Mutating a nanobody against a transposase dimerisation domain

The site posed a mixed chemical problem. Its helices carried large aromatic and aliphatic side chains, which favor close nonpolar contact, while its loops offered charges and backbone groups that need polar partners once water is displaced. The target was the transposase Tn5 dimerisation domain-containing protein from Lujinxingia vulgaris, and the binder was a 120-residue nanobody (VHH).

Target sequence: MVAWNLLVIRYLGRNHEDVEASGWITPAQLAILRMKRPKIMKRKATAGRIMAAVASLGGHIKNNGPAGWQVLGRGWAHLLELEQGFLIAKQMMEEM

Starting nanobody: QVKLQQSGGGLVQPGGSLRLSCAASESISSNNAMGWYRQAPGNQRELVATINSGGRTAYADSVKGRFTISRDNAKNTVYLQMNNLEPGDTAVYYCNLLTADRGLHLNEYWGQGTQVTVSS

Modelled complex:
Amino acid sequence: MVAWNLLVIRYLGRNHEDVEASGWITPAQLAILRMKRPKIMKRKATAGRIMAAVASLGGHIKNNGPAGWQVLGRGWAHLLELEQGFLIAKQMMEEM
Amino acid sequence: QVKLQQSGGGLVQPGGSLRLSCAASESISSNNAMGWYRQAPGNQRELVATINSGGRTAYADSVKGRFTISRDNAKNTVYLQMNNLEPGDTAVYYCNLLTADRGLHLNEYWGQGTQVTVSS
């Protein structure tokens, strides 16, 4: 379950990089990627940009060639941790 | 050994509508994505729309607002409602299914193709 959306993002990012793909991630995940990697995400959330932003969160450096599965997996895990923290904080603020 | 059976194509005038269907031969028990690609003569196959098992969608810019992908999980079927068709939508449309096993290997399945022709 954890990896499914990453598998699809990687498939689309490799094969259909210009397709708008924000529908494959949650609104919180999209917001986090835009906040953490604005130079990669820009305005239109294409599959290629989402994949590149996730890879960057996992430590990918563009000069090292294409991002591999391990760096994408690390970046995805980091994104999920950030999302969990964001949602918990939002819920606490709404309950106050 | 999932097989995808497509139906619904045909000839239509500009501005018309068609609905494509694609049924999987068996139930898919895990996360999956279904979608539609198209290929016009002389062009590469391009993504039209996708929908995951949770209902999230993505569309090519050229069809956004005119095409709607949906799925019926009970029938293992994905649909593409195509409205306001243009001659540029003429292509063979292919259904696609992506699944993953426990080893995070992505499996791809393809339908046989359905001709859509938009002609005045």

All structures and changes in binding came from computation, not from experiment. Residues were numbered sequentially along each chain, not by an antibody scheme. Mutations were always in the nanobody, and each step was compared with the parent sequence, the best design up to that point.

Step 1. T99I, in CDR3, was predicted to be neutral. The starting nanobody had no reliable pose on the target, and in the variant the isoleucine only grazed target W4. Trading a hydroxyl for more hydrocarbon apparently offered little here, and the mutation was not kept.

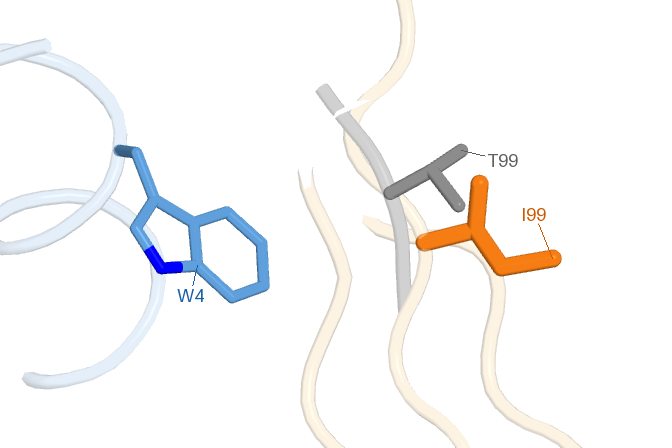
T99I beside target W4, with the old side chain in gray, the new one in orange and target residues in blue. Throughout, dashed lines are the polar contacts of just the one model drawn; a bond that most other predictions lack is treated as absent in the text.

Step 2. Y59W, in CDR2, was computed to be strongly favorable. Where the starting design had lacked a convincing pose, W59 now formed a backbone-to-backbone hydrogen bond with target E20. Tyrosine has the same backbone, so this bond alone did not explain the gain; the larger ring may have helped settle the segment against the target loop. This variant became the parent sequence.

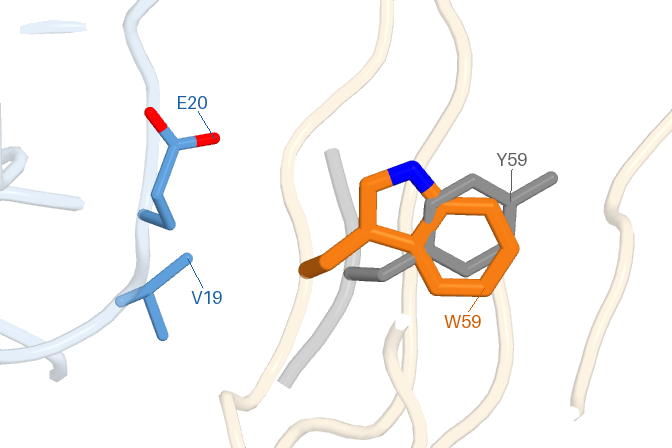
Y59W with target V19 and E20.

Step 3. I28V, in CDR1, ranked about level with the parent sequence. Neither residue made a persistent contact with the target, so removing one carbon probably left the interface undisturbed. The mutation was set aside.

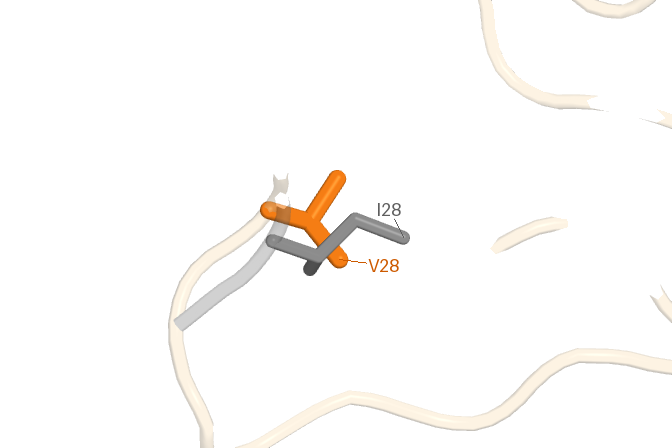
I28V, with no target residue near enough to be drawn.

Step 4. N52Q+L98E ranked far worse. In the parent sequence, N52 of CDR2 had rested against target W24 and L98 of CDR3 against target Y11; the variant had no dependable pose. Glutamine lengthened one side chain, and glutamate put a charge where hydrocarbon had met an aromatic ring. Either could have been responsible, and both were dropped.

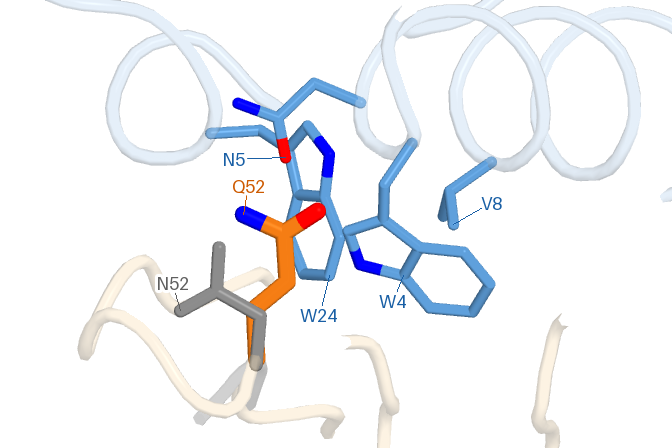
N52Q, with the variant laid onto the earlier design's pose, near target W4, N5, V8 and W24.

Step 5. N52H+W59Y was predicted to be highly deleterious. The model could no longer place the nanobody with confidence, leaving no support for the contacts of N52 with target W24 or W59 with target E20. Restoring tyrosine undid the mutation from step 2, which may have been enough, although histidine could have contributed. W59 stayed.

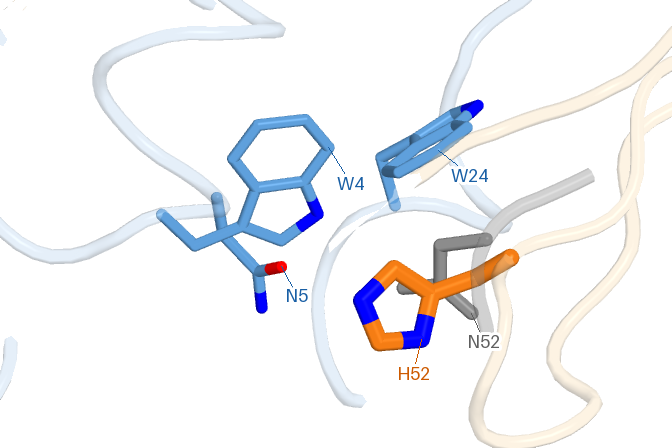
N52H with target W4, N5 and W24.

Step 6. A33I+T50E was computed to be very unfavorable. A33 in CDR1 had lightly brushed target W4 and W24, and T50 in CDR2 had lain against W24. With a bulkier residue and a carboxylate in their places, the pose became uncertain. Crowding or a buried charge beside the tryptophans seemed plausible, and the pair was discarded.

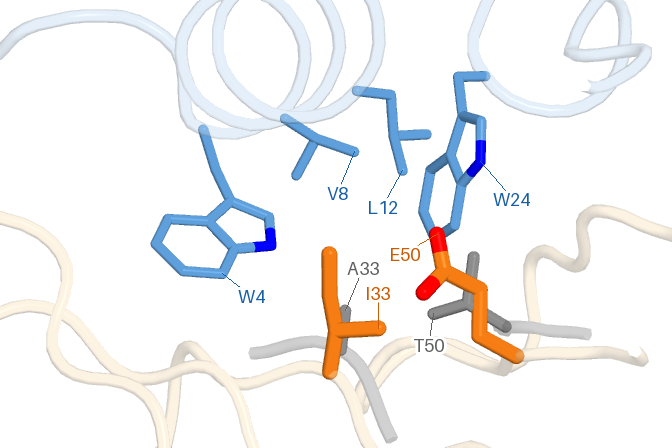
A33I+T50E with target W4, V8, L12 and W24.

Step 7. I28V+G54D ranked far better. Neither position held a lasting target contact before or after, but nanobody N52 gained a hydrogen bond to target W4. Since I28V alone had been neutral, G54D was the likelier cause, though it was never tried alone. Aspartate may have restricted the CDR2 loop and thereby oriented N52. Both mutations joined Y59W in the parent sequence.

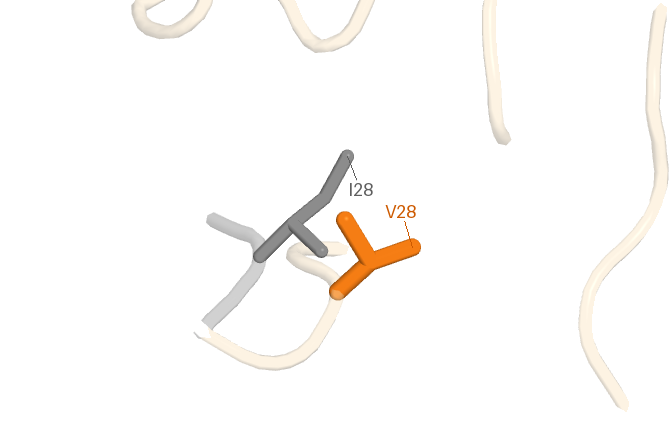
I28V, with no target residue within drawing range.

Step 8. L98V+L106Q, both in CDR3, was predicted to be strongly deleterious. L98 had packed against target Y11, and L106 against target W4, L7 and Y11, but no trustworthy pose remained. Shortening one leucine and making the other polar probably weakened the cover over this hydrophobic helix face. Both leucines were retained.

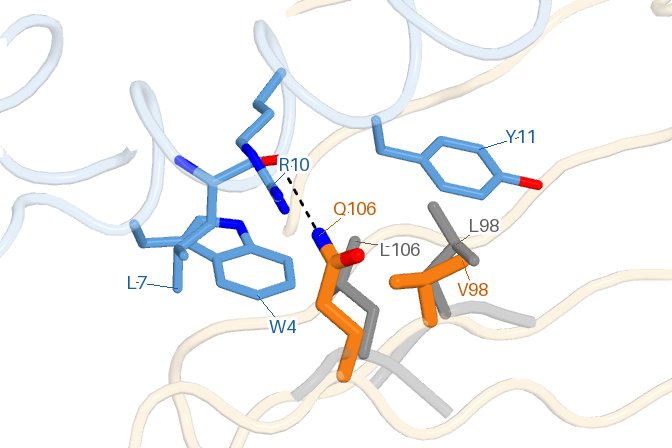
L98V+L106Q with target W4, L7, R10 and Y11.

Step 9. N52H+E108D ranked much worse. Histidine preserved the hydrogen bond to target W4 and the contact with W24, and added packing on W4, but nanobody T50 lost its contacts with target L12 and W24. In CDR3, E108 had hydrogen-bonded to and lain against target Y11, which the shorter aspartate scarcely reached. Lost reach, a shifted CDR2 or both could have accounted for the result. Neither mutation was kept.

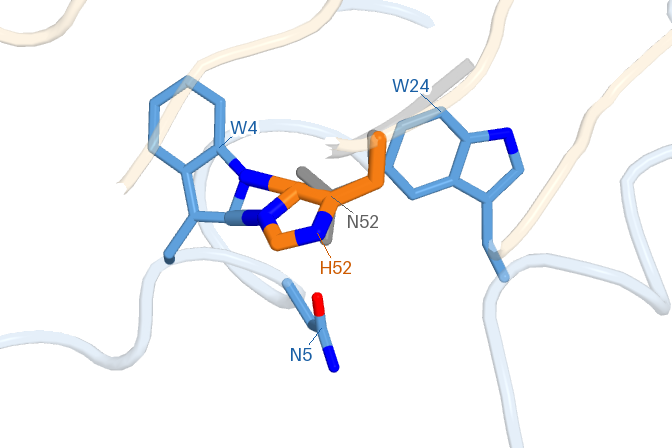
N52H near target W4, N5 and W24.

Step 10. R56F, in CDR2, was computed to be unfavorable. Arginine had both packed against target W24 and hydrogen-bonded to its backbone. Phenylalanine kept the packing but had no side-chain donor. A new backbone hydrogen bond between nanobody T57 and target G23 apparently did not compensate, so arginine remained.

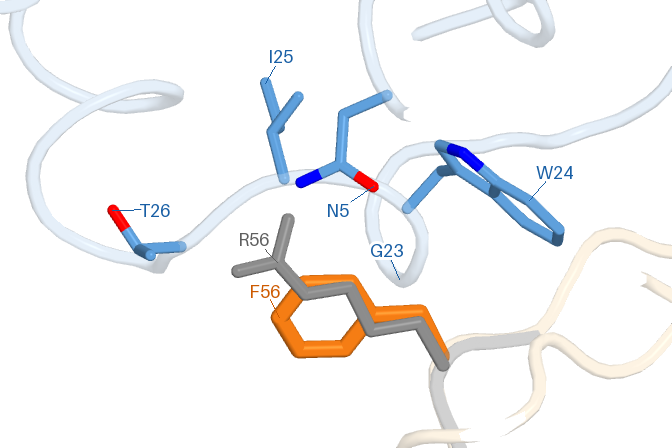
R56F with target N5, G23, W24, I25 and T26.

Step 11. T50S+L106W was predicted to be markedly deleterious. Lacking threonine's methyl group, S50 lost target L12 and only skimmed W24. W106 still met target L7 and Y11 but no longer W4, which nanobody L98 now contacted. The smaller residue may have left a gap, and the larger may have fitted the helix poorly. The parent sequence stood.

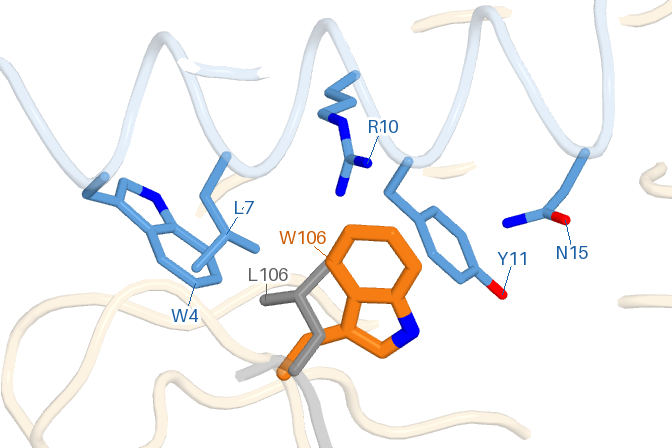
L106W with target W4, L7, R10, Y11 and N15.

Step 12. R56W ranked far below the parent sequence. Tryptophan lay against target G23, giving up both arginine's packing on W24 and its hydrogen bond to that residue's backbone. Nanobody N52 also lost its bond to target W4. With step 10, this suggested that a flexible donor suited the position better than a rigid ring. The mutation was rejected.

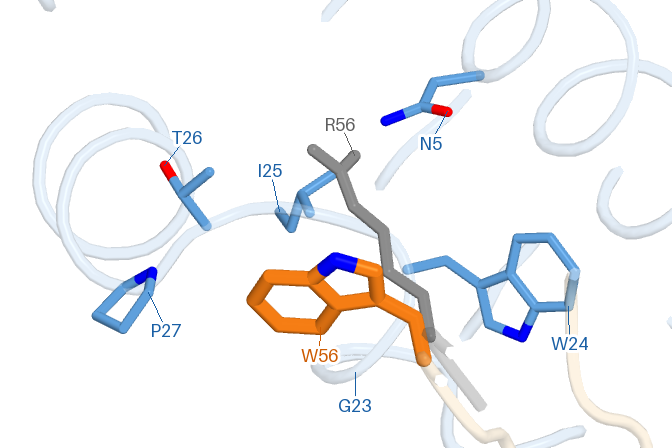
R56W with target N5, G23, W24, I25, T26 and P27.

Step 13. N52H+L104G was computed to be strongly unfavorable. L104 in CDR3 had packed against target W69, whereas glycine merely grazed target L7. H52 again kept the bond to target W4 and lay against W4 and W24. Nanobody R56 gained a hydrogen bond to target N5, while T50 lost target L12. Removing the leucine and enlarging residue 52 were both plausible costs, and neither was carried forward.

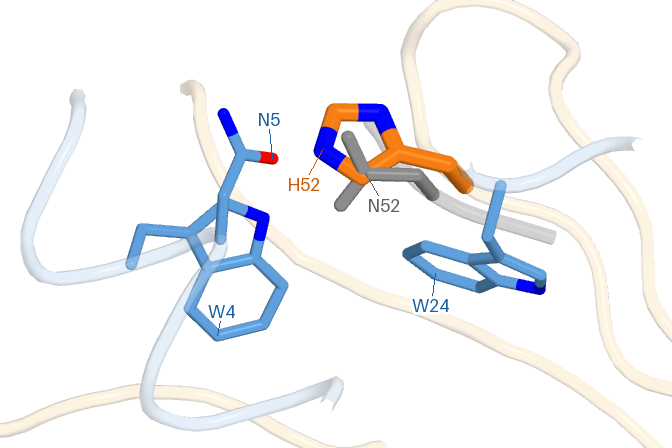
N52H alongside target W4, N5 and W24.

Step 14. A100V, in CDR3, was predicted to be neutral. Alanine and valine both packed against target W4, so there seemed to be room for a slightly larger nonpolar group but no reward for it. Alanine was kept.

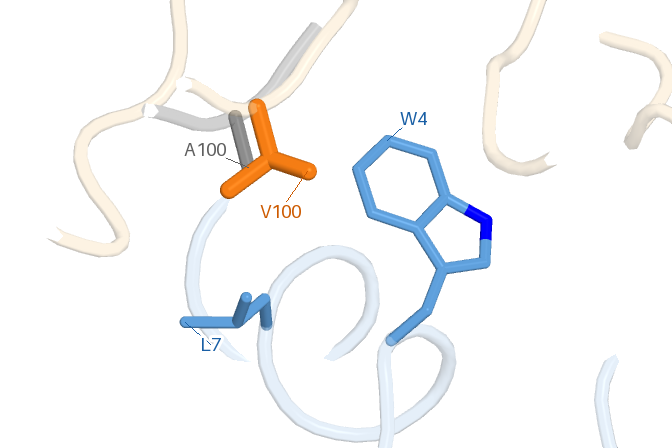
A100V with target W4 and L7.

Step 15. A33P+A58N ranked far worse. In the parent sequence, A33 sat against target W24 and A58, in CDR2, against target A21; the variant could not be placed reliably. Proline may have distorted the backbone, or asparagine may have been too large and polar beside the target loop. Both alanines stayed.

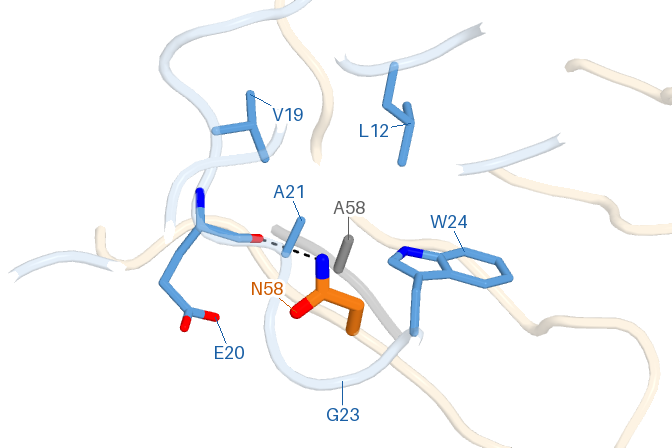
A58N with target L12, V19, E20, A21, G23 and W24.

Step 16. N52M+L106I was computed to be highly unfavorable. Methionine packed against target W4 and W24 without asparagine's hydrogen bond, and isoleucine kept target L7 and Y11 but lost W4. Nanobody R56 gained a bond to target N5, but framework Y37 lost its bond to target Y11, and T50 lost target L12. These scattered changes suggested a shifted fit, attributable to neither mutation alone. Both were dropped.

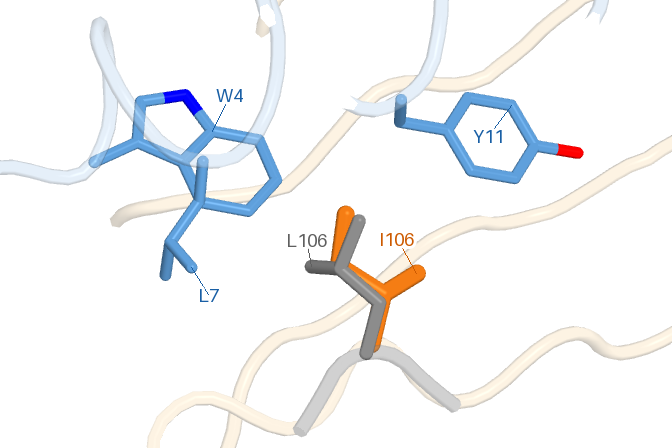
L106I with target W4, L7 and Y11.

Step 17. N31V+N52L was predicted to be severely deleterious. N31 in CDR1 had rested on target W4, and N52 had hydrogen-bonded to W4 while touching W24. With hydrocarbon replacing both amides, no credible pose emerged. An aromatic surface apparently did not call for nonpolar partners everywhere, and the asparagines were retained.

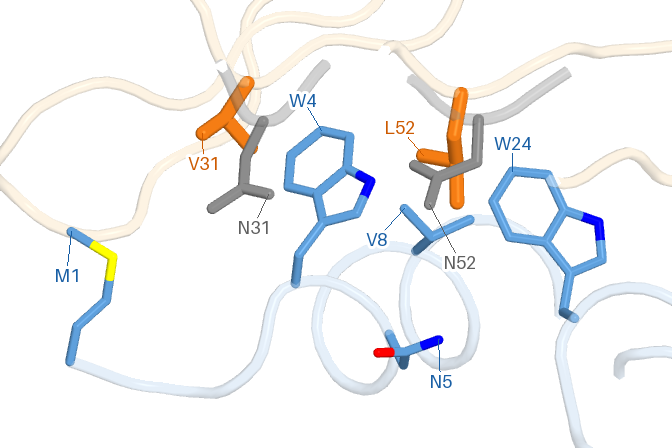
N31V+N52L with target M1, W4, N5, V8 and W24.

Step 18. N32F+N52H ranked much worse. Residue 32 in CDR1 made only glancing contact with target W4 before and after. H52 kept the bond to W4 and packed against W4 and W24, and nanobody R56 gained a bond to target N5. However, nanobody Y37 lost its bond to target Y11, and T50 lost target L12. That last loss accompanied every posed variant with a larger residue 52, hinting that bulk there displaced CDR2. Neither mutation was kept.

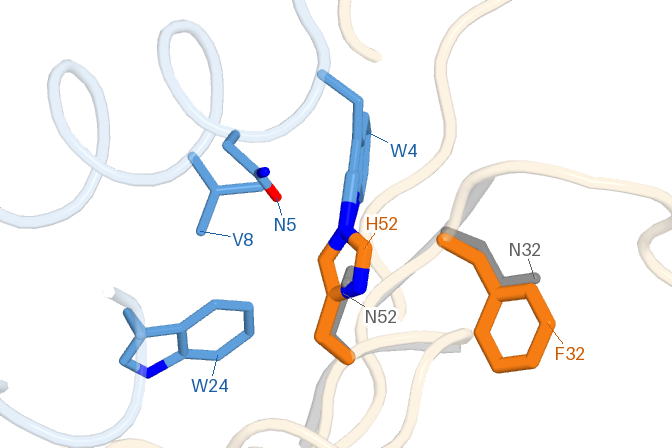
N32F+N52H with target W4, N5, V8 and W24.

The best design was the one from step 7, carrying I28V+G54D+Y59W. It ranked far better than the start and had a confidently predicted interface.

Final nanobody: QVKLQQSGGGLVQPGGSLRLSCAASESVSSNNAMGWYRQAPGNQRELVATINSDGRTAWADSVKGRFTISRDNAKNTVYLQMNNLEPGDTAVYYCNLLTADRGLHLNEYWGQGTQVTVSS

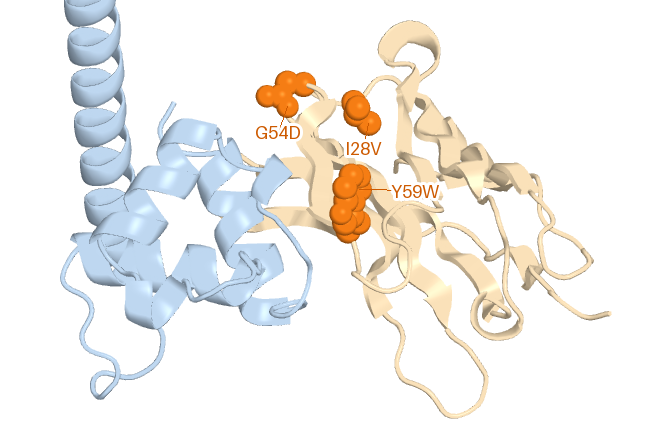
The whole final complex, with the target in pale blue, the nanobody in pale orange and side chains that differ from the start as orange spheres.

On the target's helical face, the predictions favored nonpolar cover with well-placed polar groups. Nanobody L98 and L106 covered target Y11, with L106 also reaching L7 and W4, and L104 met target W69. N31 and A100 lay against W4, and valine was tolerated at 100. E108 had the length to hydrogen-bond to Y11. In the framework, Y37 bonded to target Y11 and H16, L47 packed against H16 and V19, and D61 formed a salt bridge with K44, though none of these framework residues was varied.

Around target W24 and the adjoining loop, the predictions favored compact side chains at nanobody positions 33, 50, 52 and 58, with asparagine at 52 bonding to target W4. They also favored arginine at 56 to reach the W24 backbone, tryptophan at 59 beside target E20, and probably aspartate at 54 as indirect support.

They disfavored aromatic rings at 56 and, less certainly because these mutations came only in pairs, larger residues at 52, charges at 50 or 98, shorter side chains at 50, 104 or 108, and replacing leucine at 98 or 106.